Mutating a helical minibinder against the methyltransferase RsmD

A binder at this site on RsmD, the 16S rRNA (guanine(966)-N(2))-methyltransferase of Actinomycetota, had to meet several kinds of chemistry at once. The target's helices presented a patch of valine, leucine and isoleucine bordered by arginines and glutamates, while a neighboring loop exposed backbone groups able to form hydrogen bonds. The problem was to cover the nonpolar surface without leaving nearby polar groups stripped of water and short of partners.

The target sequence was: MAVRLMRVIAGQYRGLRIRAPRGPGTRPATGRVRESVFSALGSVVVGARVLDLYAGSGSFGIESLSRGGRSALFVERSRPALAALRSNLQFMGIGDRAEVAATTVERFVTRGEEWRRFDIVFADPPWDISSETLAGILVLVSRWMNPDAVAIVTRRAGDDAPAVSGMEVADQRRHGDAEVIRYSRE

The starting design, a minibinder of 70 residues, was: NKRKEIIKELKRDAREFSQLLIFAIILLLNDDDDDDEDEKDKKDDIINVIKEMIKLLPEMVKLIKELKKQ

In silico complex, binder last:
């Protein structure tokens, strides 16, 4: 069993520990994946409203807030993941800029309010998610994406980026066992 | 080319409709919980997806009518 230590890479909370969920579960995104994602996002993160789907420990949303994001909404259903996520947010003092929705992503996207608006969406689903399920989620999420918004989706290396109506694949890169797909509005 | 643009938009709406339909079917066929409250929530989720699909129909009709003028 390797140490499940992750740290914030840059910004206000740089170097602070991100606790991982206890027990067997989804694999956390590596520091290399997060570094690559945020290097590519650059200044887009500053002032951004962030949606972190399948949030896990919250590493993507937390990194966004550390780098100057305005707010982050974390969607997570797993009790161990929620415990880790909430502990991380409390440890870093991120109360007023973070919201946690303790529900499945599928339920969250079918019940969202029309006035929601996001600049960056992260989705790090279980690697066995079907392309059809992922596409449906992203179609519904696109209703909440501002015109210049992006969705950053991770999948298992070798899995295709599903076509999503109203969106296009702006970039796709492999990092070891993971594919990182960037979608933008058409 | 006006006709080409209309066809492109109609194809986009048709793809969105299809992807939402498939997603609704996936939600319907998911058997991992039989809780009565979860069943009501599942039905509401499916209805919401169907509502998004229905929103596409007036636009598609409008585009078909416009295509007939071309």
């Amino acid at each position: 069993m390797a140490v499940r230590l992750m740290r914030v890479i840059a910004g206000q909370y740089r170097g602070l520990r991100i606790r991982a969920p206890r027990g067997p579960g989804t694999r956390p995104a590596t520091g290399r994946v997060r570094e690559s994602v945020f290097s590519a996002l650059g200044s887009v993160v500053v002032g951004a409203r962030v949606l972190d789907l399948y949030a896990g420990s919250g590493s993507f949303g937390i990194e966004s807030l550390s780098r100057g994001g305005r707010s982050a909404l974390f969607v997570e259903r797993s009790r161990p993941a929620l415990a880790a996520l909430r502990s991380n947010l409390q440890f870093m003092g991120i109360g007023d800029r973070a919201e946690v929705a303790a529900t499945t992503v599928e339920r969250f996207v079918t019940r969202g309010e029309e006035w929601r608006r996001f600049d960056i969406v992260f989705a790090d689903p279980p690697w066995d998610i079907s392309s059809e399920t992922l596409a449906g989620i992203l179609v519904l999420v696109s209703r909440w994406m501002n015109p210049d918004a992006v969705a950053i989706v991770t999948r298992r290396a070798g899995d295709d980026a599903p076509a999503v109506s109203g969106m296009e694949v702006a970039d796709q890169r492999r990092h070891g066992d993971a594919e990182v797909i960037r979608y933008s509005r058409e | 080319n006006k006709r080409k643009e209309i066809i492109k938009e109609l194809k986009r709406d048709a793809r969105e409709f299809s992807q939402l339909l498939i997603f609704a079917i996936i939600l319907l066929l998911n058997d991992d919980d039989d809780d009565d409250e979860d069943e009501k929530d599942k039905k509401d989720d499916i209805i919401n997806v169907i509502k998004e699909m229905i929103k596409l129909l007036p636009e598609m009709v409008k585009l078909i009518k416009e295509l007939k003028k071309q």

At the start, the binder's first helix laid Leu20 and Phe23 on the nonpolar patch, while Arg12, Glu16 and Gln19 reached the target loop around Ser165. Its second helix turned a series of acidic side chains toward the target's Arg107, Arg111 and Arg143. All structures were modeled, and the effects on binding were estimated from them without any experimental test.

Trial 1 put isoleucine in place of Arg12, glutamine in place of Glu16 and glycine in place of Asp36. Predicted binding was stronger than for the starting design. On the first helix, Ile12 kept a backbone hydrogen bond with target Ser165, but gave up arginine's contact with Gly166 and salt bridge to Glu186. Gln16 still lay against target Val139, and it both packed against Ser165 and hydrogen-bonded to its backbone. Position 36, in a binder loop, had no lasting target contact in either form. A neutral amide may suit the target loop better than a carboxylate, since it can donate hydrogen bonds, but no mutation was tested alone. All three were carried forward as the working design.

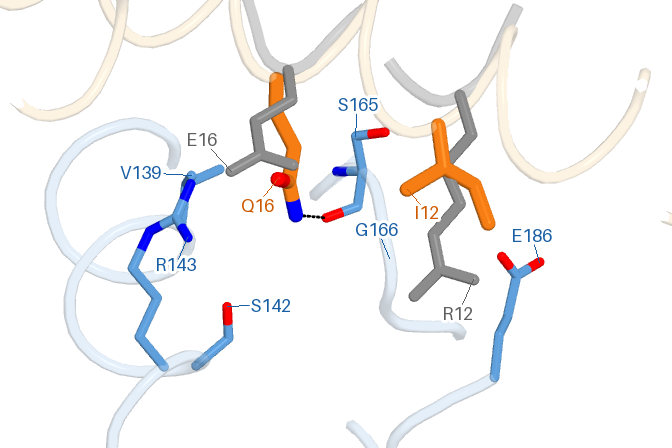
Glutamine in place of Glu16 and isoleucine in place of Arg12, with old side chains gray, new ones orange, and target residues including Val139, Ser165, Gly166 and Glu186 blue. These views use one predicted model apiece and draw its polar contacts as dashes; the text counts only contacts that most of the models share.

Trial 2 tested methionine in place of Gln19 on the first helix, and predicted binding became much weaker. Glutamine had rested on target Val139 and hydrogen-bonded to the backbone of Ala163 and Ser165. Methionine touched Val139, Val164 and Ser165 but made neither bond, which probably left the loop's polar groups poorly satisfied. A new salt bridge from binder Asp41 to target Arg107 did not compensate, and Gln19 was retained.

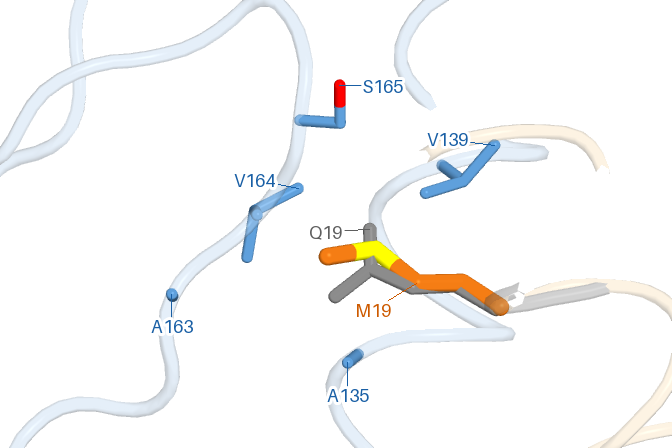
Methionine in place of Gln19, beside target Ala135, Val139, Ala163, Val164 and Ser165.

In trial 3, glutamate in place of Asp44 left predicted binding about the same. On the second helix, aspartate had only grazed target Arg111, whereas the longer glutamate lay against it and formed a salt bridge. The attraction may have done little more than repay the cost of taking water from both charges. The mutation was not adopted.

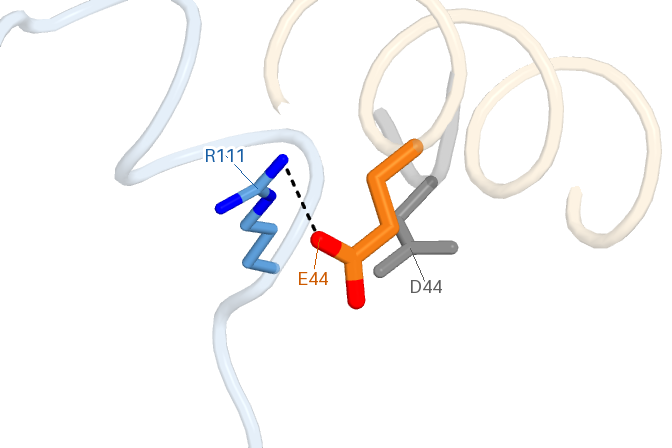
Glutamate in place of Asp44, beside target Arg111.

Trial 4 put valine in place of Glu37, also on the second helix, with no appreciable change in predicted binding. Neither side chain consistently reached the target. Elsewhere, binder Leu27 lost its contact with target Glu106, apparently at little cost. The working design kept Glu37.

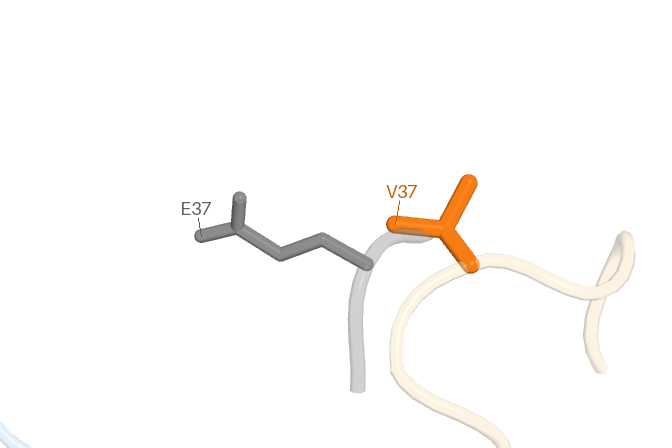
Valine in place of Glu37, with no target residue near enough to be drawn.

With tyrosine in place of Leu56, trial 5 gave much weaker predicted binding. This second-helix leucine had made only glancing contact with target Arg143, and tyrosine made no stable contact at all. So small a difference did not explain so large a loss. Leucine stayed.

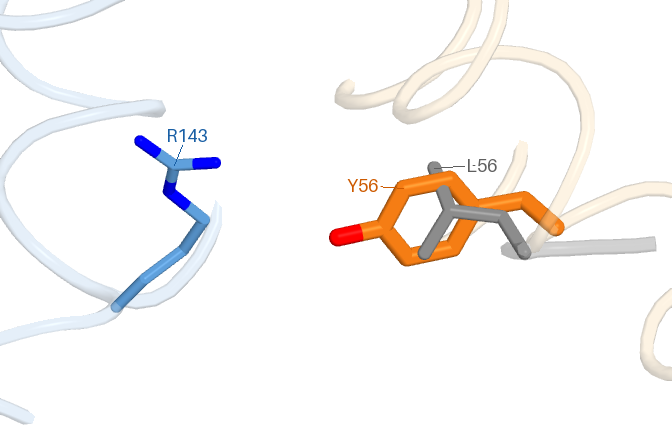
Tyrosine in place of Leu56, near target Arg143.

Trial 6 combined tryptophan in place of Asp38, glutamate in place of Asp45 and threonine in place of Asn48, all on the second helix. Predicted binding was far weaker. Asp38 had brushed target Arg107, while tryptophan found no steady partner. Glu45 kept aspartate's packing against target Arg107 and Thr110 and its salt bridge to Arg107, but lost the bridge to Arg111 and the hydrogen bond to Thr110. Thr48, like asparagine, touched Thr110 and bonded to its backbone. Elsewhere on the binder, Asp41 gained a bridge to Arg107, Leu27 left Glu106 and Val49 left Thr110. The helix may have become less well seated, but no single mutation could be blamed, and the set was dropped.

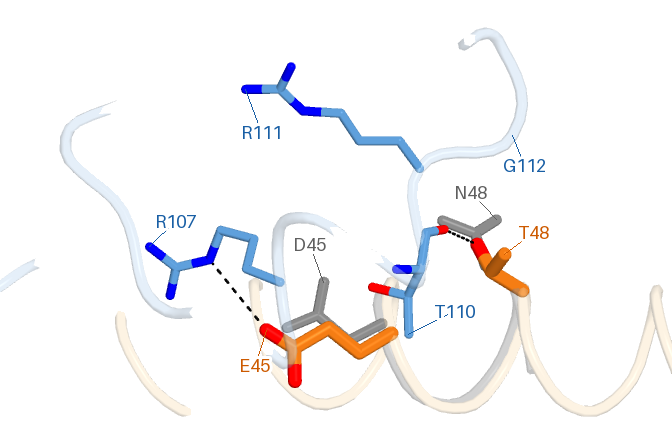
Glutamate in place of Asp45 and threonine in place of Asn48, with target Arg107, Thr110, Arg111 and Gly112.

Trial 7 introduced tryptophan in place of Gln19, glutamine in place of Leu20 and tryptophan in place of Asp38. Predicted binding again weakened greatly. The variant could not be placed reliably on the target, so its contacts were unknown. It lacked both the amide that had bonded to the target loop and the leucine that had covered target Val139 and Leu140. A bulky ring at the loop and a polar group on the nonpolar patch were plausible causes, though neither was isolated. None of the mutations was kept.

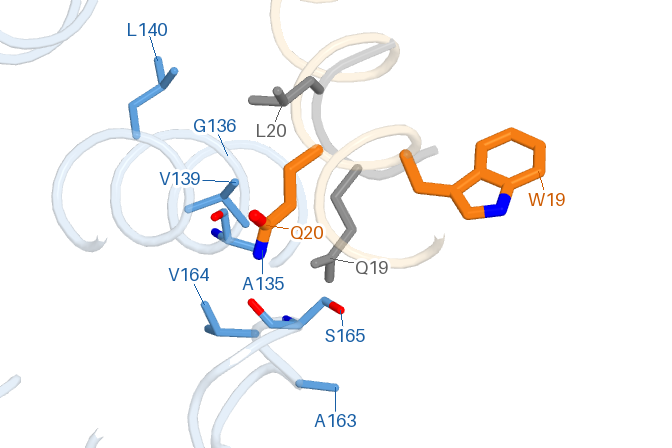
Glutamine in place of Leu20 and tryptophan in place of Gln19, laid onto the earlier design's pose near target Val139, Leu140, Ala163 and Ser165.

In trial 8, glutamine in place of Glu52 on the second helix left predicted binding essentially unchanged. Glutamate had touched target Leu140 and formed a salt bridge with Arg143. Glutamine packed against both and hydrogen-bonded to target Glu114 and Arg143, while binder Asn48 lost its bond to the Thr110 backbone. The gains and losses seemed to balance, suggesting that a charge was not required here. Glu52 remained.

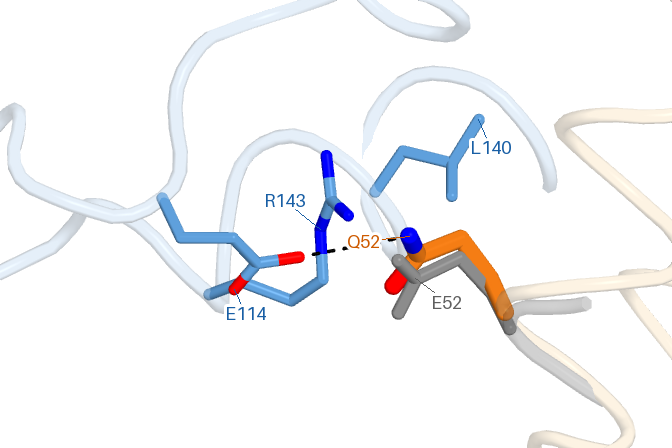
Glutamine in place of Glu52, with target Glu114, Leu140 and Arg143.

Trial 9 brought together serine in place of Asp35, glutamine in place of Asp45 and aspartate in place of Leu56, and predicted binding was weaker. In the binder loop, position 35 traded a faint contact with target Arg77 for a hydrogen bond to Arg107. Gln45 still lay against target Arg107 and Thr110, but without aspartate's salt bridges or hydrogen bond. Asp56 formed a salt bridge with target Arg143, binder Glu52 gained a backbone hydrogen bond with that arginine, and binder Leu27 lost touch with Glu106. New polar contacts were thus no guarantee of improvement, although the source of the loss remained unresolved. The variant was set aside.

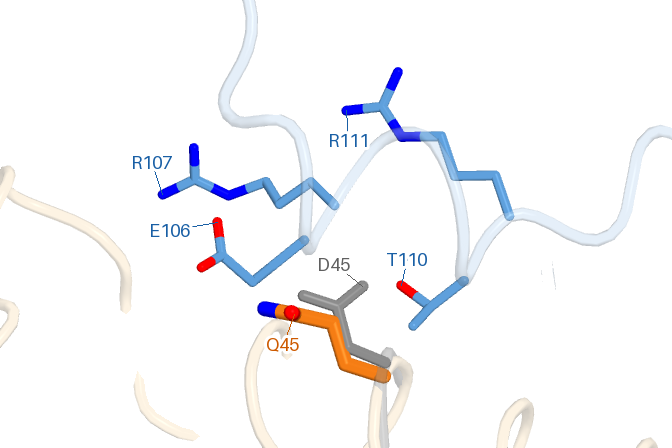
Glutamine in place of Asp45, with target Glu106, Arg107, Thr110 and Arg111.

Trial 10 tested glutamate in place of Asp38, and predicted binding held about level. The marginal contact with target Arg107 disappeared, as did the contact of binder Leu27 with target Glu106. Neither appeared to contribute much, and the working design stayed as it was.

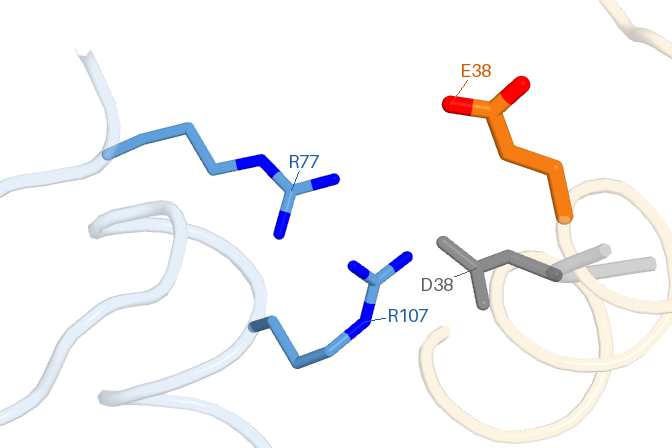
Glutamate in place of Asp38, near target Arg77 and Arg107.

Trial 11 put valine in place of Ile12, methionine in place of Ile22 and arginine in place of Asp44. The result was weaker predicted binding. On the first helix, Val12 preserved the backbone hydrogen bond with target Ser165, and Met22 rested on target Glu132 as isoleucine had. Arg44, however, pressed against target Arg111, bringing positive charges together. Repulsion was a reasonable explanation, though the other mutations could have contributed. None was carried forward.

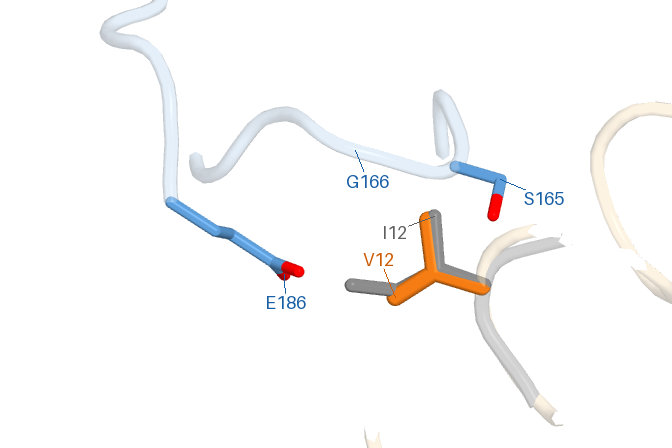
Valine in place of Ile12, beside target Ser165, Gly166 and Glu186.

In trial 12, alanine in place of Ile12, leucine in place of Asp38 and phenylalanine in place of Asp44 made predicted binding much weaker. Ala12 kept the backbone bond with target Ser165, Leu38 only skimmed Arg107, and Phe44 lay against Arg111. Binder Arg15 came into contact with Ser165, but Gln16 lost its hydrogen bond to that residue's backbone. The small alanine may have let the first helix settle differently against the target loop, an inference this combined change could not confirm. The set was discarded.

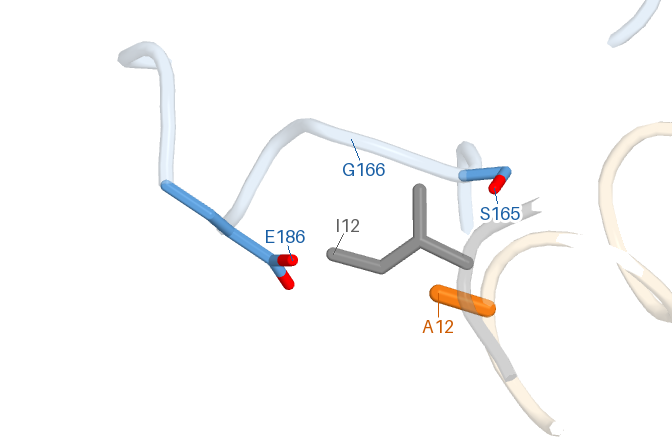
Alanine in place of Ile12, beside target Ser165, Gly166 and Glu186.

Trial 13 tested isoleucine in place of Asp45, and predicted binding became stronger. Isoleucine kept the packing against target Arg107 and Thr110 while giving up the salt bridges to Arg107 and Arg111 and the hydrogen bond to Thr110. Binder Asp41 gained a bridge to Arg107, Leu27 lost contact with Glu106, and Asn48 lost its bond to the Thr110 backbone. The hydrocarbon stem of arginine and the methyl group of threonine offer nonpolar surface, which isoleucine could probably cover without the cost of partly burying a charge. This also suggested that the polar contacts lost at position 45 did not by themselves explain trials 6 and 9. Ile45 joined the working design.

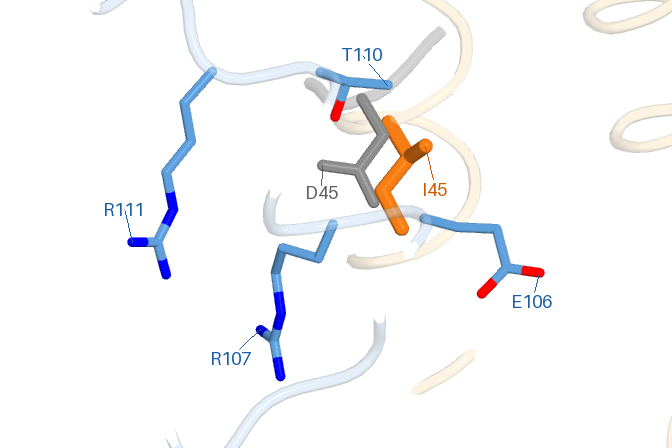
Isoleucine in place of Asp45, with target Glu106, Arg107, Thr110 and Arg111.

Trial 14 repeated methionine in place of Gln19, now alongside Ile45. Predicted binding was weaker than for the updated working design. Methionine touched target Ala135, Val139, Val164 and Ser165, but the hydrogen bonds to the loop backbone were again missing. Binder Val49 and Glu52 also lost their packing against target Thr110 and Arg143, respectively. Broader packing at position 19 seemed a poor substitute for the amide in either setting, and Gln19 stayed.

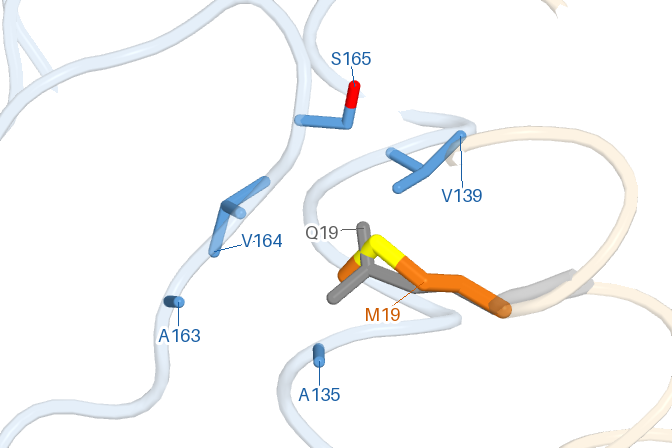
Methionine in place of Gln19, among target Ala135, Val139, Ala163, Val164 and Ser165.

In trial 15, glutamine in place of Lys11 made no clear difference to predicted binding. Both side chains merely brushed target Ser165 from the first helix, consistent with a peripheral position. The mutation was not kept.

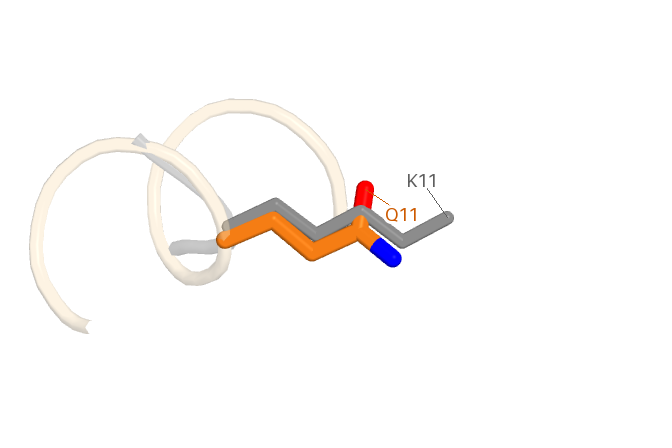
Glutamine in place of Lys11, with no target residue lying close enough to be shown.

The best design overall was therefore the one from trial 13, with isoleucine in place of Arg12, glutamine in place of Glu16, glycine in place of Asp36 and isoleucine in place of Asp45. Its predicted binding was stronger than that of the starting design, and its interface was modeled with confidence.

Its sequence was: NKRKEIIKELKIDARQFSQLLIFAIILLLNDDDDDGEDEKDKKDIIINVIKEMIKLLPEMVKLIKELKKQ

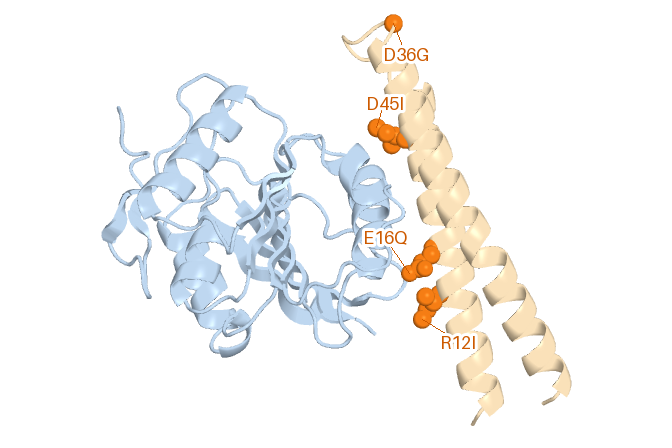
The whole final complex, with the target pale blue, the binder pale orange and the side chains that differ from the start shown as orange spheres.

Taken together, the predictions favored a first helix that offered amides to the target's loop and nonpolar side chains to its helical patch. Binder Gln19, bonded to the backbone of target Ala163 and Ser165, had the clearest support, while binder Ile12 and Gln16 were favored as part of a set with Gly36. Binder Leu20 covered target Val139 and Leu140, Phe23 spanned Glu106, Thr133, Gly136, Ile137 and Leu140, and Ile22 and Ile26 rested on Glu132. The case for those four came mainly from their modeled contacts, since none was varied alone.

On the second helix, the predictions favored isoleucine over aspartate at position 45, against target Arg107 and Thr110, with binder Asn48 and Val49 also touching Thr110. Salt bridges flanked this packing, from binder Asp41, Glu52 and Lys55 to target Arg107, Arg143 and Glu114, respectively. Glu52 also sat near the like charge of Glu114, and glutamine had served about equally well at that position. Single mutations at binder positions 11, 37, 38 and 44 offered no gain. The predictions argued against methionine at position 19 and tyrosine at 56. Less certainly, because the mutations came in groups, they argued against tryptophan at 19, a polar residue at 20, a side chain smaller than isoleucine at 12, and a positive charge at 44 facing target Arg111.